Succinoglycan Biosynthesis Protein ExoI and an 87-Residue Minibinder, Studied Variant by Variant

The surface that the binder covers is a mixed one. Exposed strands offer nonpolar side chains and free backbone groups, a neighboring loop presents a tryptophan and a histidine, a cluster of acidic residues gives one side a strong negative charge, and the end of a helix adds a second tryptophan. The protein is succinoglycan biosynthesis protein ExoI, from the Sinorhizobium/Ensifer group, and the chain used here may be only one domain of it. Nobody has tested these designs at the bench: the structures and the effects described are all computed by a prediction model.

Target sequence: MRIAMAVLTCLVLPHGATAAEPVVGTASVIDGDTIEIGGQRIQLNGVDAPEKWHVCLDESGADYRCGAESASALAAFLSASRPTRCEFVGRDRHGRPKGTCFRADGMDVNRWLVETGNAVDRETHGNGLYASAQEIARSAGAGIWRGQIDSGSR
Starting binder sequence: MPARRSAAMEEAIEILARMGDPDVYNGLQYYLRRQPRLARRLMELLREGVREGRLRYRPIRRKPDEDELEEFSRTPEIQRVVALLEA

Predicted structure:
């Protein structure tokens, strides 16, 4: 009976994935699309939240600080299921890490922001990562969409 | 009936309505972000125009980058609206 012996004492497979170094911890919210874990600021990839100073119209046509509301909503969402885990997807033009982040219960933070109307899909022509989540929010009048009035309505 | 001083706001609403661009709210708020008196008047103008069905409102689509904001600020209709807000 012969068993052929192969081989190879020293094989290094130099394979790295883009998300090889996730960041895990309790997140602080900087604004509606930026968090900080362990002193590292992370931009939530594929979404745009209103700036903290930004003002929107509500369903009655009154103005409110929608950027502050988005940041508060994100903070509450993350605190309900700790820790937060962010998988890196690249860097923005300022060198800040971008991530797709998840709660401990597995909920996708980036998608949740858009689906609840706390941010918009970053792409403007309906081909972005969160286009379907944005359509859910828009059609439901969720979050920032509650004040939307299309042409000739209302 | 509106007083004479509301004629500037009426003209501003008419200009924005003729432009027909629902992103105007986002662009103007970014352009006027460091001018709180004008930003307040902008919000009054938008509330009136939207409630009357004369302006469309779309919340932030995304933050404009610097090139987009610069191009926006050079639009003659936007310059006129800003001047009317200053009156």
């Amino acid at each position: 009976m012969r068993i052929a012996m192969a081989v190879l004492t020293c094989l290094v497979l130099p394979h790295g994935a883009t998300a090889a170094e996730p960041v895990v911890g309790t997140a602080s919210v900087i604004d509606g699309d930026t968090i900080e874990i362990g002193g590292q600021r992370i931009q939530l990839n594929g979404v745009d939240a209103p700036e903290k100073w930004h003002v929107c119209l509500d369903e009655s046509g009154a103005d409110y600080r929608c950027g502050a509301e988005s940041a508060s909503a994100l903070a509450a969402f993350l605190s309900a299921s700790r820790p937060t885990r962010c998988e890196f997807v690249g860097r923005d033009r300022h060198g800040r890490p971008k991530g797709t982040c998840f709660r401990a219960d597995g909920m996708d933070v980036n998608r949740w922001l858009v689906e609840t109307g706390n941010a918009v899909d970053r792409e403007t022509h309906g081909n972005g990562l969160y286009a379907s989540a944005q359509e859910i929010a828009r059609s439901a009048g969720a979050g920032i969409w509650r004040g939307q009035i299309d042409s000739g309505s209302r | 009936m509106p007083a004479r001083r509301s004629a500037a706001m009426e003209e501003a609403i008419e200009i924005l309505a003729r432009m027909g661009d629902p992103d105007v709210y986002n662009g103007l708020q970014y352009y006027l972000r460091r001018q709180p008196r004008l930003a307040r008047r902008l919000m009054e103008l938008l509330r009136e125009g939207v409630r009357e069905g004369r302006l469309r409102y779309r919340p932030i689509r995304r933050k404009p980058d610097e090139d987009e904001l610069e191009e926006f600020s050079r639009t003659p209709e936007i310059q006129r609206v800003v001047a009317l807000l200053e009156a």

In the starting model, the binder's helices 2 and 3 lie over the target's Trp53, His54, Val55 and Leu57, while a loop after helix 3 reaches the helix end around Trp145 and the acidic residues Asp33, Asp48 and Glu51. This starting design is the first parent sequence.

What happens when binder helix 2 carries Q29T and the late loop carries R62S? The predicted effect is negative, and large. In the parent sequence, Gln29 packs on the target's His54 and its side chain hydrogen-bonds to the backbone of Val55, while Arg62 packs on Thr124. The model finds no reliable placement for the variant, so its new contacts cannot be read. Threonine is polar but shorter than glutamine, which may leave it unable to serve both neighbors. The parent sequence stays.

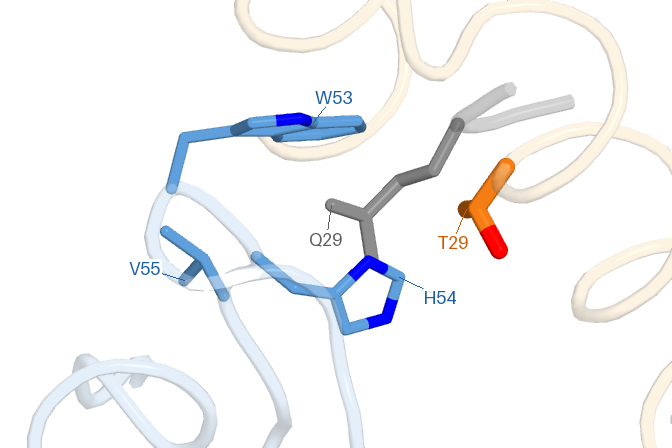
Close-up of Q29T beside the target's Trp53, His54 and Val55, with the old side chain gray, the new one orange and the target's residues blue. The close-ups each come from a single predicted structure, whose polar contacts are dashed; the description keeps to bonds found in a majority of the models.

Does Q29V fare differently when it is joined by K63T in the loop? This variant is a far poorer predicted binder than the parent sequence, again without a trustworthy pose. Lys63 begins with salt bridges to the target's Asp33, Asp48 and Glu51, a side-chain hydrogen bond to the backbone of Ala49, and a hydrogen bond from its own backbone to Asp48. Threonine has no positive charge to set against those acids, a likely part of the loss, though Q29V changes a second contact residue at the same time. The parent sequence is kept.

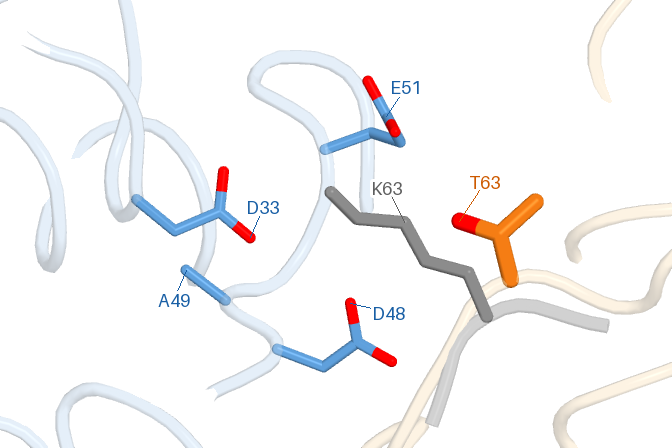
Close-up of K63T, laid onto the earlier design's pose, with the target's Asp33, Asp48, Ala49 and Glu51.

Can two tyrosines give up their hydroxyl groups, as in Y25F/Y57F? Binding is predicted to be badly impaired. Tyr25, in helix 2, has no steady target contact in the parent sequence. Tyr57, in the loop, packs on Cys56, Leu57 and Gly147 and makes a side-chain hydrogen bond to the backbone of Leu57. Phenylalanine keeps the ring but cannot make that bond, which probably matters, although the uncertain pose prevents a direct check. The parent sequence is unchanged.

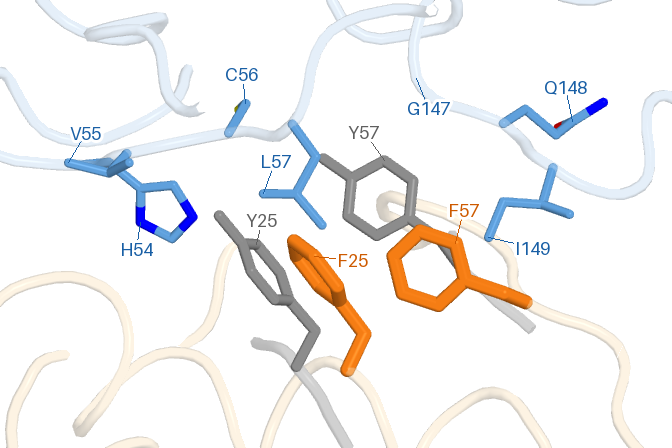
Close-up of Y57F and Y25F with the target's His54, Val55, Cys56, Leu57, Gly147, Gln148 and Ile149.

How does the interface respond to R33T/R51A, which shortens two arginines? Computed binding goes down sharply. Arg33, in a loop, packs on the target's Trp53; Arg51, in helix 3, makes only a glancing contact with Ser60. No dependable arrangement emerges for the variant. The shorter threonine probably covers less of the tryptophan, but the two mutations are not separated. The parent sequence remains in place.

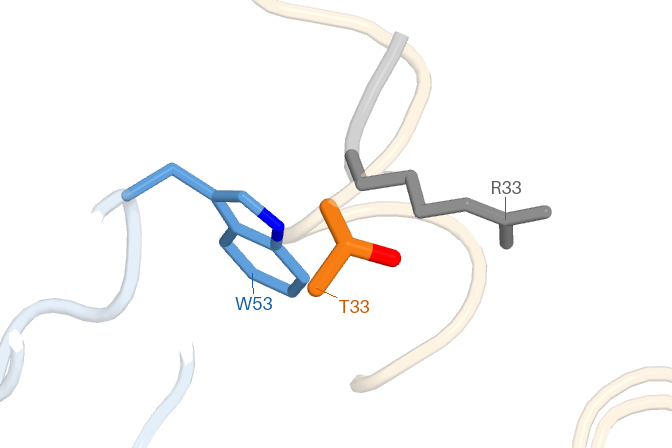
Close-up of R33T, laid onto the earlier design's pose, with the target's Trp53.

What if Arg33 becomes acidic while a loop proline is trimmed, as in R33E/P59A? There is a large predicted loss against the parent sequence. Arg33 again starts out packed on Trp53, and Pro59 packs on the target's Ile144, Trp145 and Gln148. The variant's position is too uncertain to show what replaces these contacts. Alanine offers less nonpolar surface than proline, so weaker packing at position 59 is a reasonable suspicion, alongside the reversed charge at 33. The parent sequence carries on.

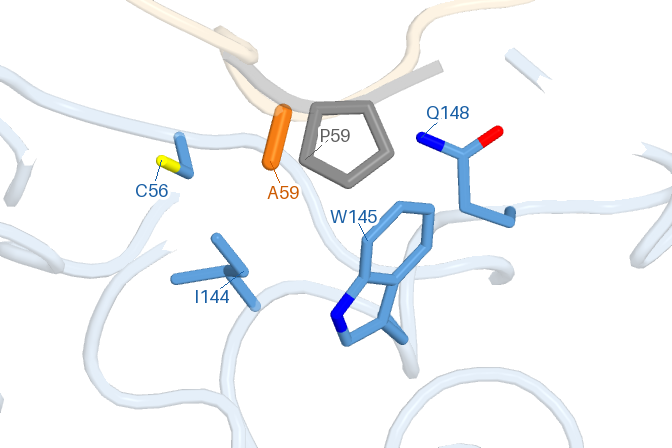
Close-up of P59A with the target's Cys56, Ile144, Trp145 and Gln148.

What do R54L and I60P do together in the loop that follows helix 3? This variant is a better predicted binder, and it becomes the new parent sequence. Residue 54 has no steady target contact before or after. Ile60 only grazes Pro50, His54, Val120 and Ile144, whereas Pro60 packs firmly on Pro50, His54 and Cys56. The binder's Arg47 also gains packing on Asp63. A compact, nonpolar proline appears to suit this spot, but the contacts do not say what R54L contributes.

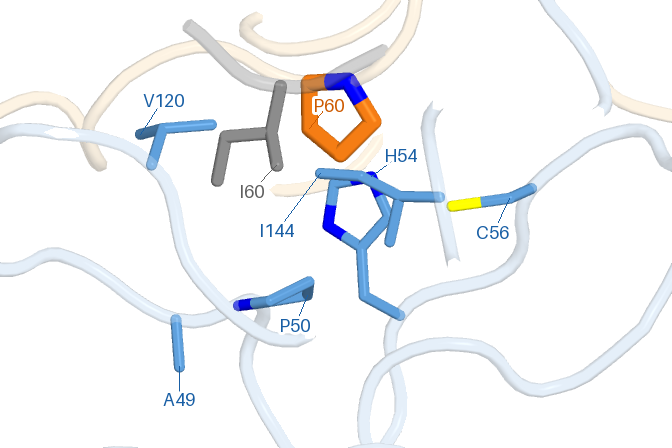
Close-up of I60P with the target's Ala49, Pro50, His54, Cys56, Val120 and Ile144.

Can acidic residues stand in at two packing positions, as in Y30D/P60E? The predicted effect is negative relative to the parent sequence. Tyr30, in helix 2, packs on Glu51, Trp53 and His54; Asp30 merely brushes the last two. Pro60 loses its packing on Pro50, His54 and Cys56, and Glu60 has only light contact with His54 and Val120. Both mutations swap packing surface for a charged group, a plausible shared cause. The parent sequence is retained.

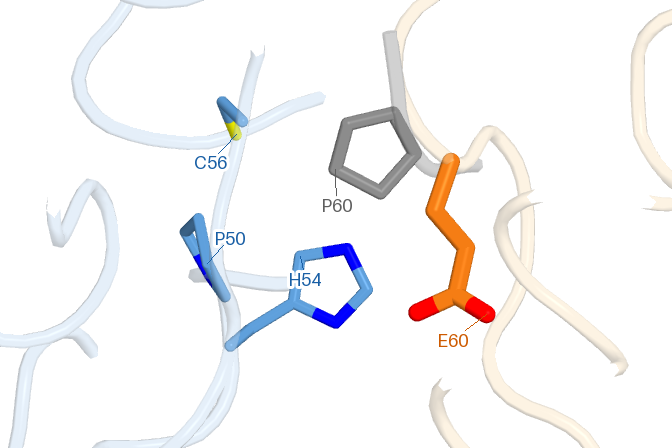
Close-up of P60E with the target's Pro50, His54 and Cys56.

Is there room for larger aromatic residues in Q29Y/G53W? Binding is predicted to be greatly impaired, with no settled pose. In the parent sequence, Gln29 now hydrogen-bonds to His54 as well as to the backbone of Val55, and packs on both residues. Gly53, in the loop, touches nothing steadily. Tyrosine is polar at its tip but much bulkier than glutamine, so it may not fit the same role; the part played by G53W is unexplained. The parent sequence stands.

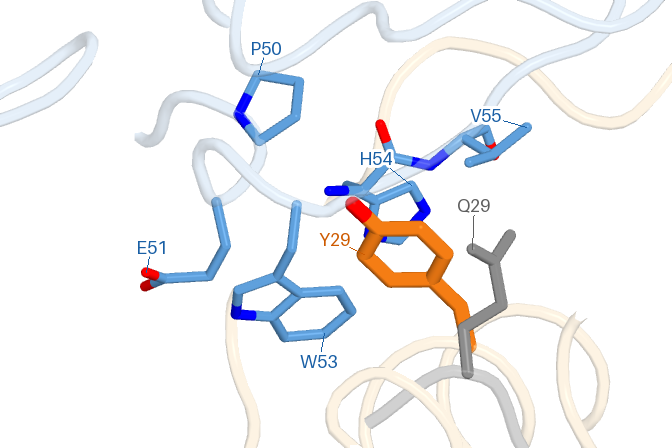
Close-up of Q29Y, laid onto the earlier design's pose, with the target's Pro50, Glu51, Trp53, His54 and Val55.

What does Tyr30 contribute when it is replaced by a small polar residue, in Y30S/D65N? The result is a poorer predicted binder than the parent sequence. Tyr30's packing on Glu51, Trp53 and His54 disappears, and Ser30 makes no steady contact. Residue 65 has none in either form. Losing the large aromatic side chain is the likelier explanation, though D65N has not been tested alone. The parent sequence does not change.

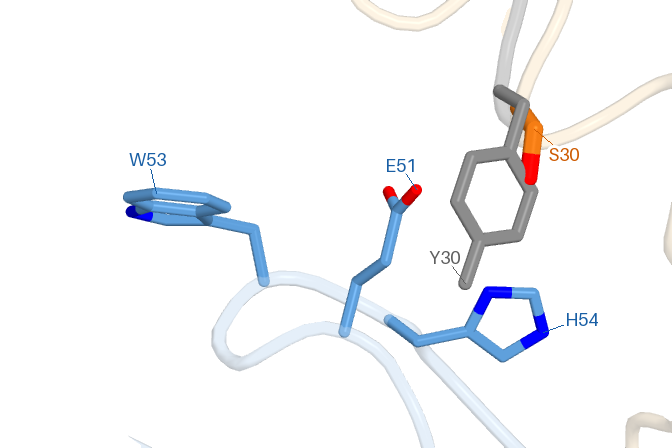
Close-up of Y30S with the target's Glu51, Trp53 and His54.

Can a slightly larger helix residue and a nonpolar loop residue be accommodated, as in V50I/R56L? Computed binding drops by a wide margin. Val50, in helix 3, packs on Leu57, but Ile50 touches Leu57 and Ile149 only lightly. Arg56 loses its salt bridge with the target's Asp150, and elsewhere Arg47 stops packing on Asp63. Removing a positive charge that faces an acid is a probable contributor. The parent sequence holds.

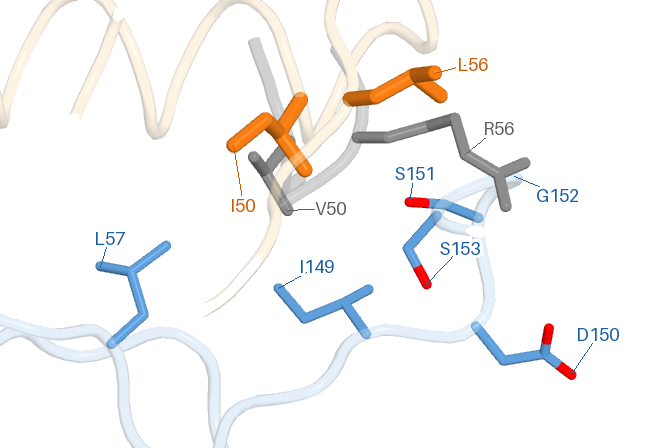
Close-up of V50I and R56L with the target's Leu57, Ile149, Asp150, Ser151, Gly152 and Ser153.

What follows from putting a proline into helix 3 and an arginine at position 60, in E52P/P60R? A large predicted loss, and the binder sits differently on the target. Glu52 had no steady contact, while Pro52 lightly meets Asp63. Pro60's packing on Pro50, His54 and Cys56 is gone, and Arg60 lies near the target's Arg138, a like charge. Proline tends to disturb helices, which could help explain the shift, but the two mutations cannot be disentangled. The parent sequence is kept.

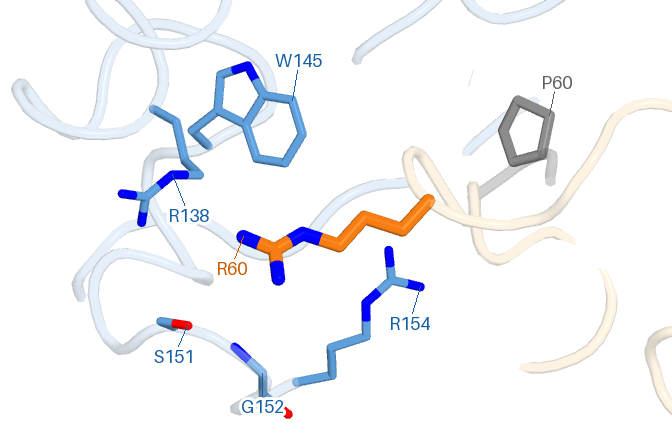
Close-up of P60R, with the old binder laid onto the new pose, and the target's Arg138, Trp145, Ser151, Gly152 and Arg154.

How does the parent sequence compare with Q29W/R47L, which alters two neighboring helices? The variant is a far poorer predicted binder, and its placement is unclear. It replaces Gln29, with its bonds to His54 and the Val55 backbone, and Arg47, which packs on Leu57 and Asp63 and forms a salt bridge with Asp63. Leucine can still pack but cannot pair with an acid, so the lost charge is a likely factor beside the bulky tryptophan. The parent sequence continues.

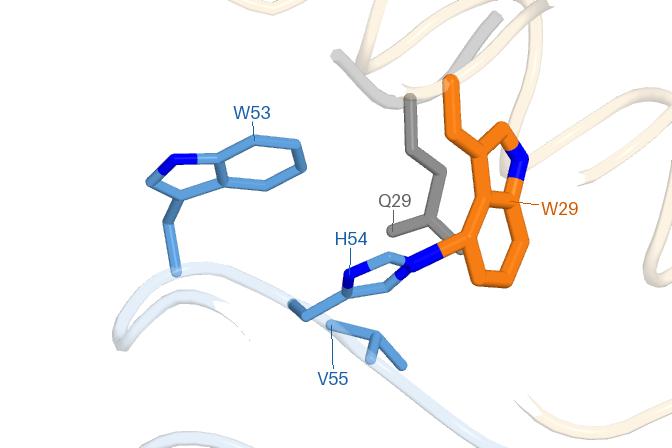
Close-up of Q29W with the target's Trp53, His54 and Val55.

What do D23E, in helix 2, and A39R, at helix 3, bring? Binding is predicted to improve, and this variant becomes the parent sequence. Residue 23 makes no steady contact in either form and keeps its negative charge. Ala39 also had none, but Arg39 packs on the target's Trp53. In addition, Tyr30 gains a side-chain hydrogen bond to the backbone of Glu51, and Pro60 gains packing on Ile144. Arginine is long enough to reach a tryptophan that alanine misses, which may account for part of the gain.

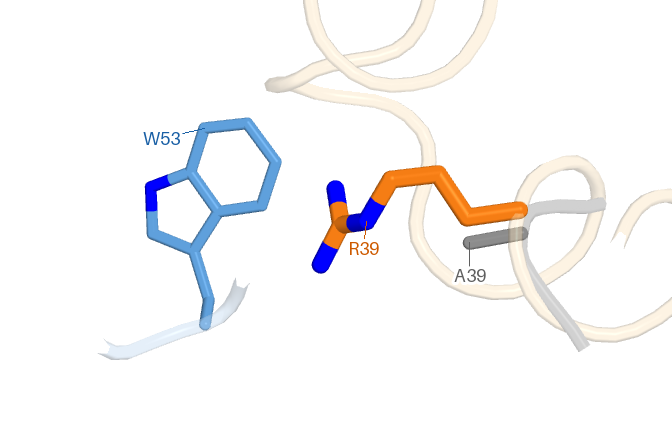
Close-up of A39R with the target's Trp53.

Can a small polar side chain replace the loop tyrosine in Y57N/P60D? The predicted effect is strongly negative. Asn57 keeps the side-chain hydrogen bond to the backbone of Leu57 and some packing there, but loses Cys56 and Gly147. Asp60 gives up Cys56 and Ile144 for a faint touch on Val120, and the binder's Leu46 no longer packs on Leu57. Since one hydrogen bond survives, the lost nonpolar packing seems the better explanation. The parent sequence remains.

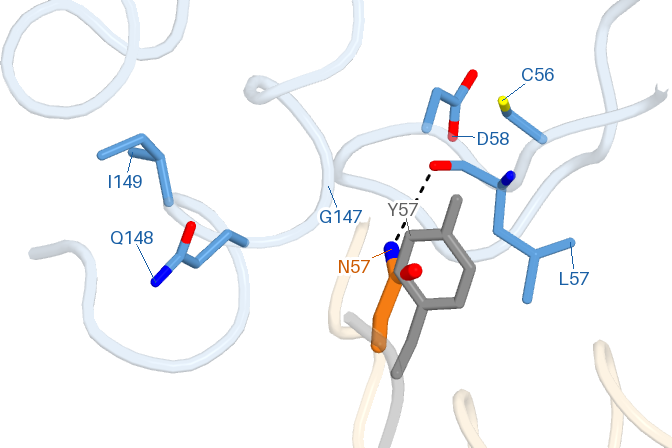
Close-up of Y57N with the target's Cys56, Leu57, Asp58, Gly147, Gln148 and Ile149.

What happens when two nonpolar helix residues turn acidic, in P22D/M43D? Computed binding falls steeply against the parent sequence, and the model cannot place the variant securely. Met43 packs on the target's Val55, while Pro22 has no steady contact. A charged aspartate is a poor partner for a nonpolar valine, a likely cause at position 43; the contacts are silent about Pro22. The parent sequence is not replaced.

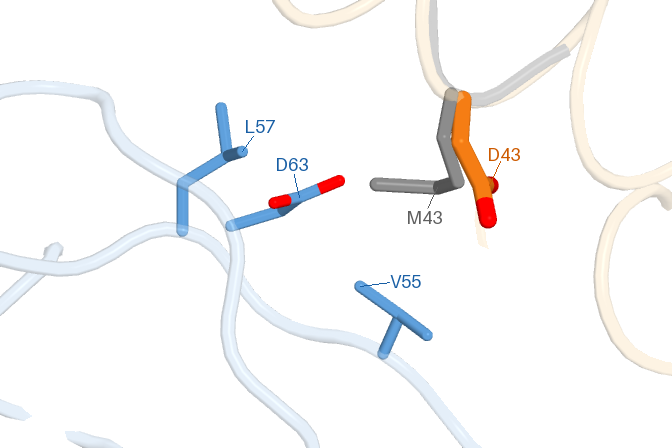
Close-up of M43D, laid onto the earlier design's pose, with the target's Val55, Leu57 and Asp63.

Does position 39 tolerate a short polar residue, in P22V/R39S? A large loss is predicted, once more without a dependable pose. Arg39 had been packing on Trp53, and serine is probably too short to do the same. Pro22 had no steady contact, so whatever P22V adds to the loss is not visible at the interface. The parent sequence is retained.

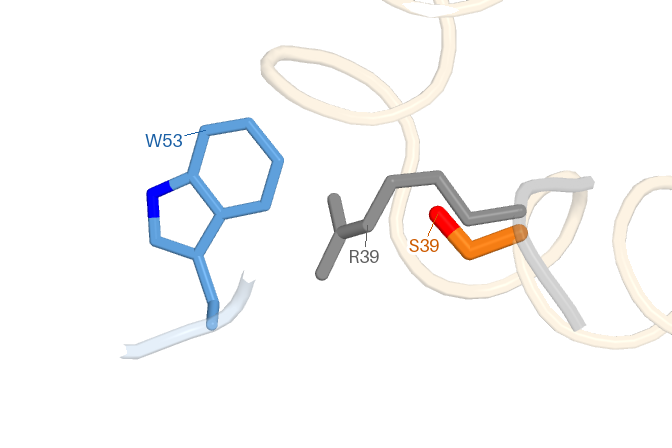
Close-up of R39S, laid onto the earlier design's pose, with the target's Trp53.

Can proline replace Gln29 while leucine replaces Pro59, in Q29P/P59L? This is a much poorer predicted binder than the parent sequence. Pro29 still packs on His54 but loses the hydrogen bond to the Val55 backbone, as its side chain has no polar group to make one. Leu59 keeps Ile144 but not Trp145 or Gln148. Tyr30's bond to the Glu51 backbone, Leu46's packing on Leu57 and Arg47's packing on Asp63 also vanish. The shares of the two mutations stay unresolved.

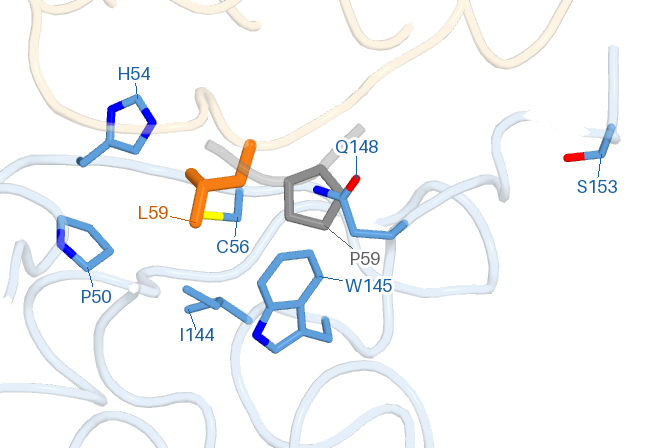
Close-up of P59L with the target's Pro50, His54, Cys56, Ile144, Trp145, Gln148 and Ser153.

The best design is therefore the parent sequence carrying D23E/A39R/R54L/I60P, predicted to be a far better binder than the starting design.

Final binder sequence: MPARRSAAMEEAIEILARMGDPEVYNGLQYYLRRQPRLRRRLMELLREGVREGLLRYRPPRRKPDEDELEEFSRTPEIQRVVALLEA

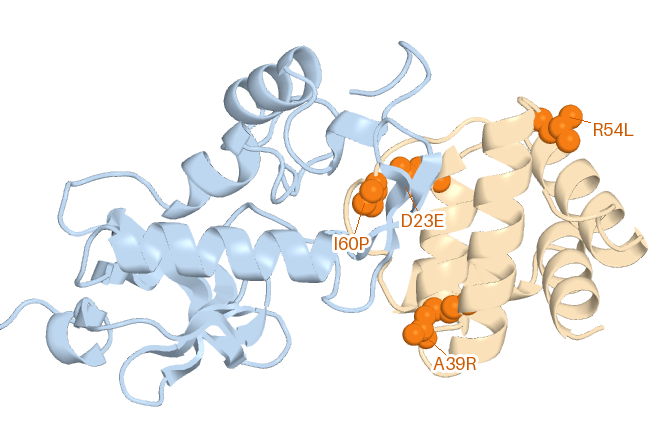
The whole final complex, with the target pale blue, the binder pale orange, and the side chains that differ from the start shown as orange spheres.

What, then, does this target want from a binder? The predictions favor glutamine at position 29, where it meets His54 and the Val55 backbone; threonine, valine, tyrosine, tryptophan and proline all appear in losing variants. They favor a full tyrosine at 57, ring and hydroxyl together, and an aromatic residue at 30 against Trp53 and His54. Around Trp53, long arginines at 33 and 39 look useful.

Positive charge belongs opposite the acids: Lys63 facing Asp33, Asp48 and Glu51, Arg47 facing Asp63, and probably Arg56 near Asp150. Nonpolar residues suit the strand side, with Met43 on Val55 and Val50 on Leu57. Prolines at 59 and 60 suit the surface around Cys56 and Ile144, where charged residues at 60 appear only in losing variants. It seems wise to avoid acidic residues at these packing positions, and to be cautious with Pro22, whose changes accompany losses that the contacts do not explain. Because every variant here joins two mutations, each of these lessons is a well-supported guess rather than an isolated effect.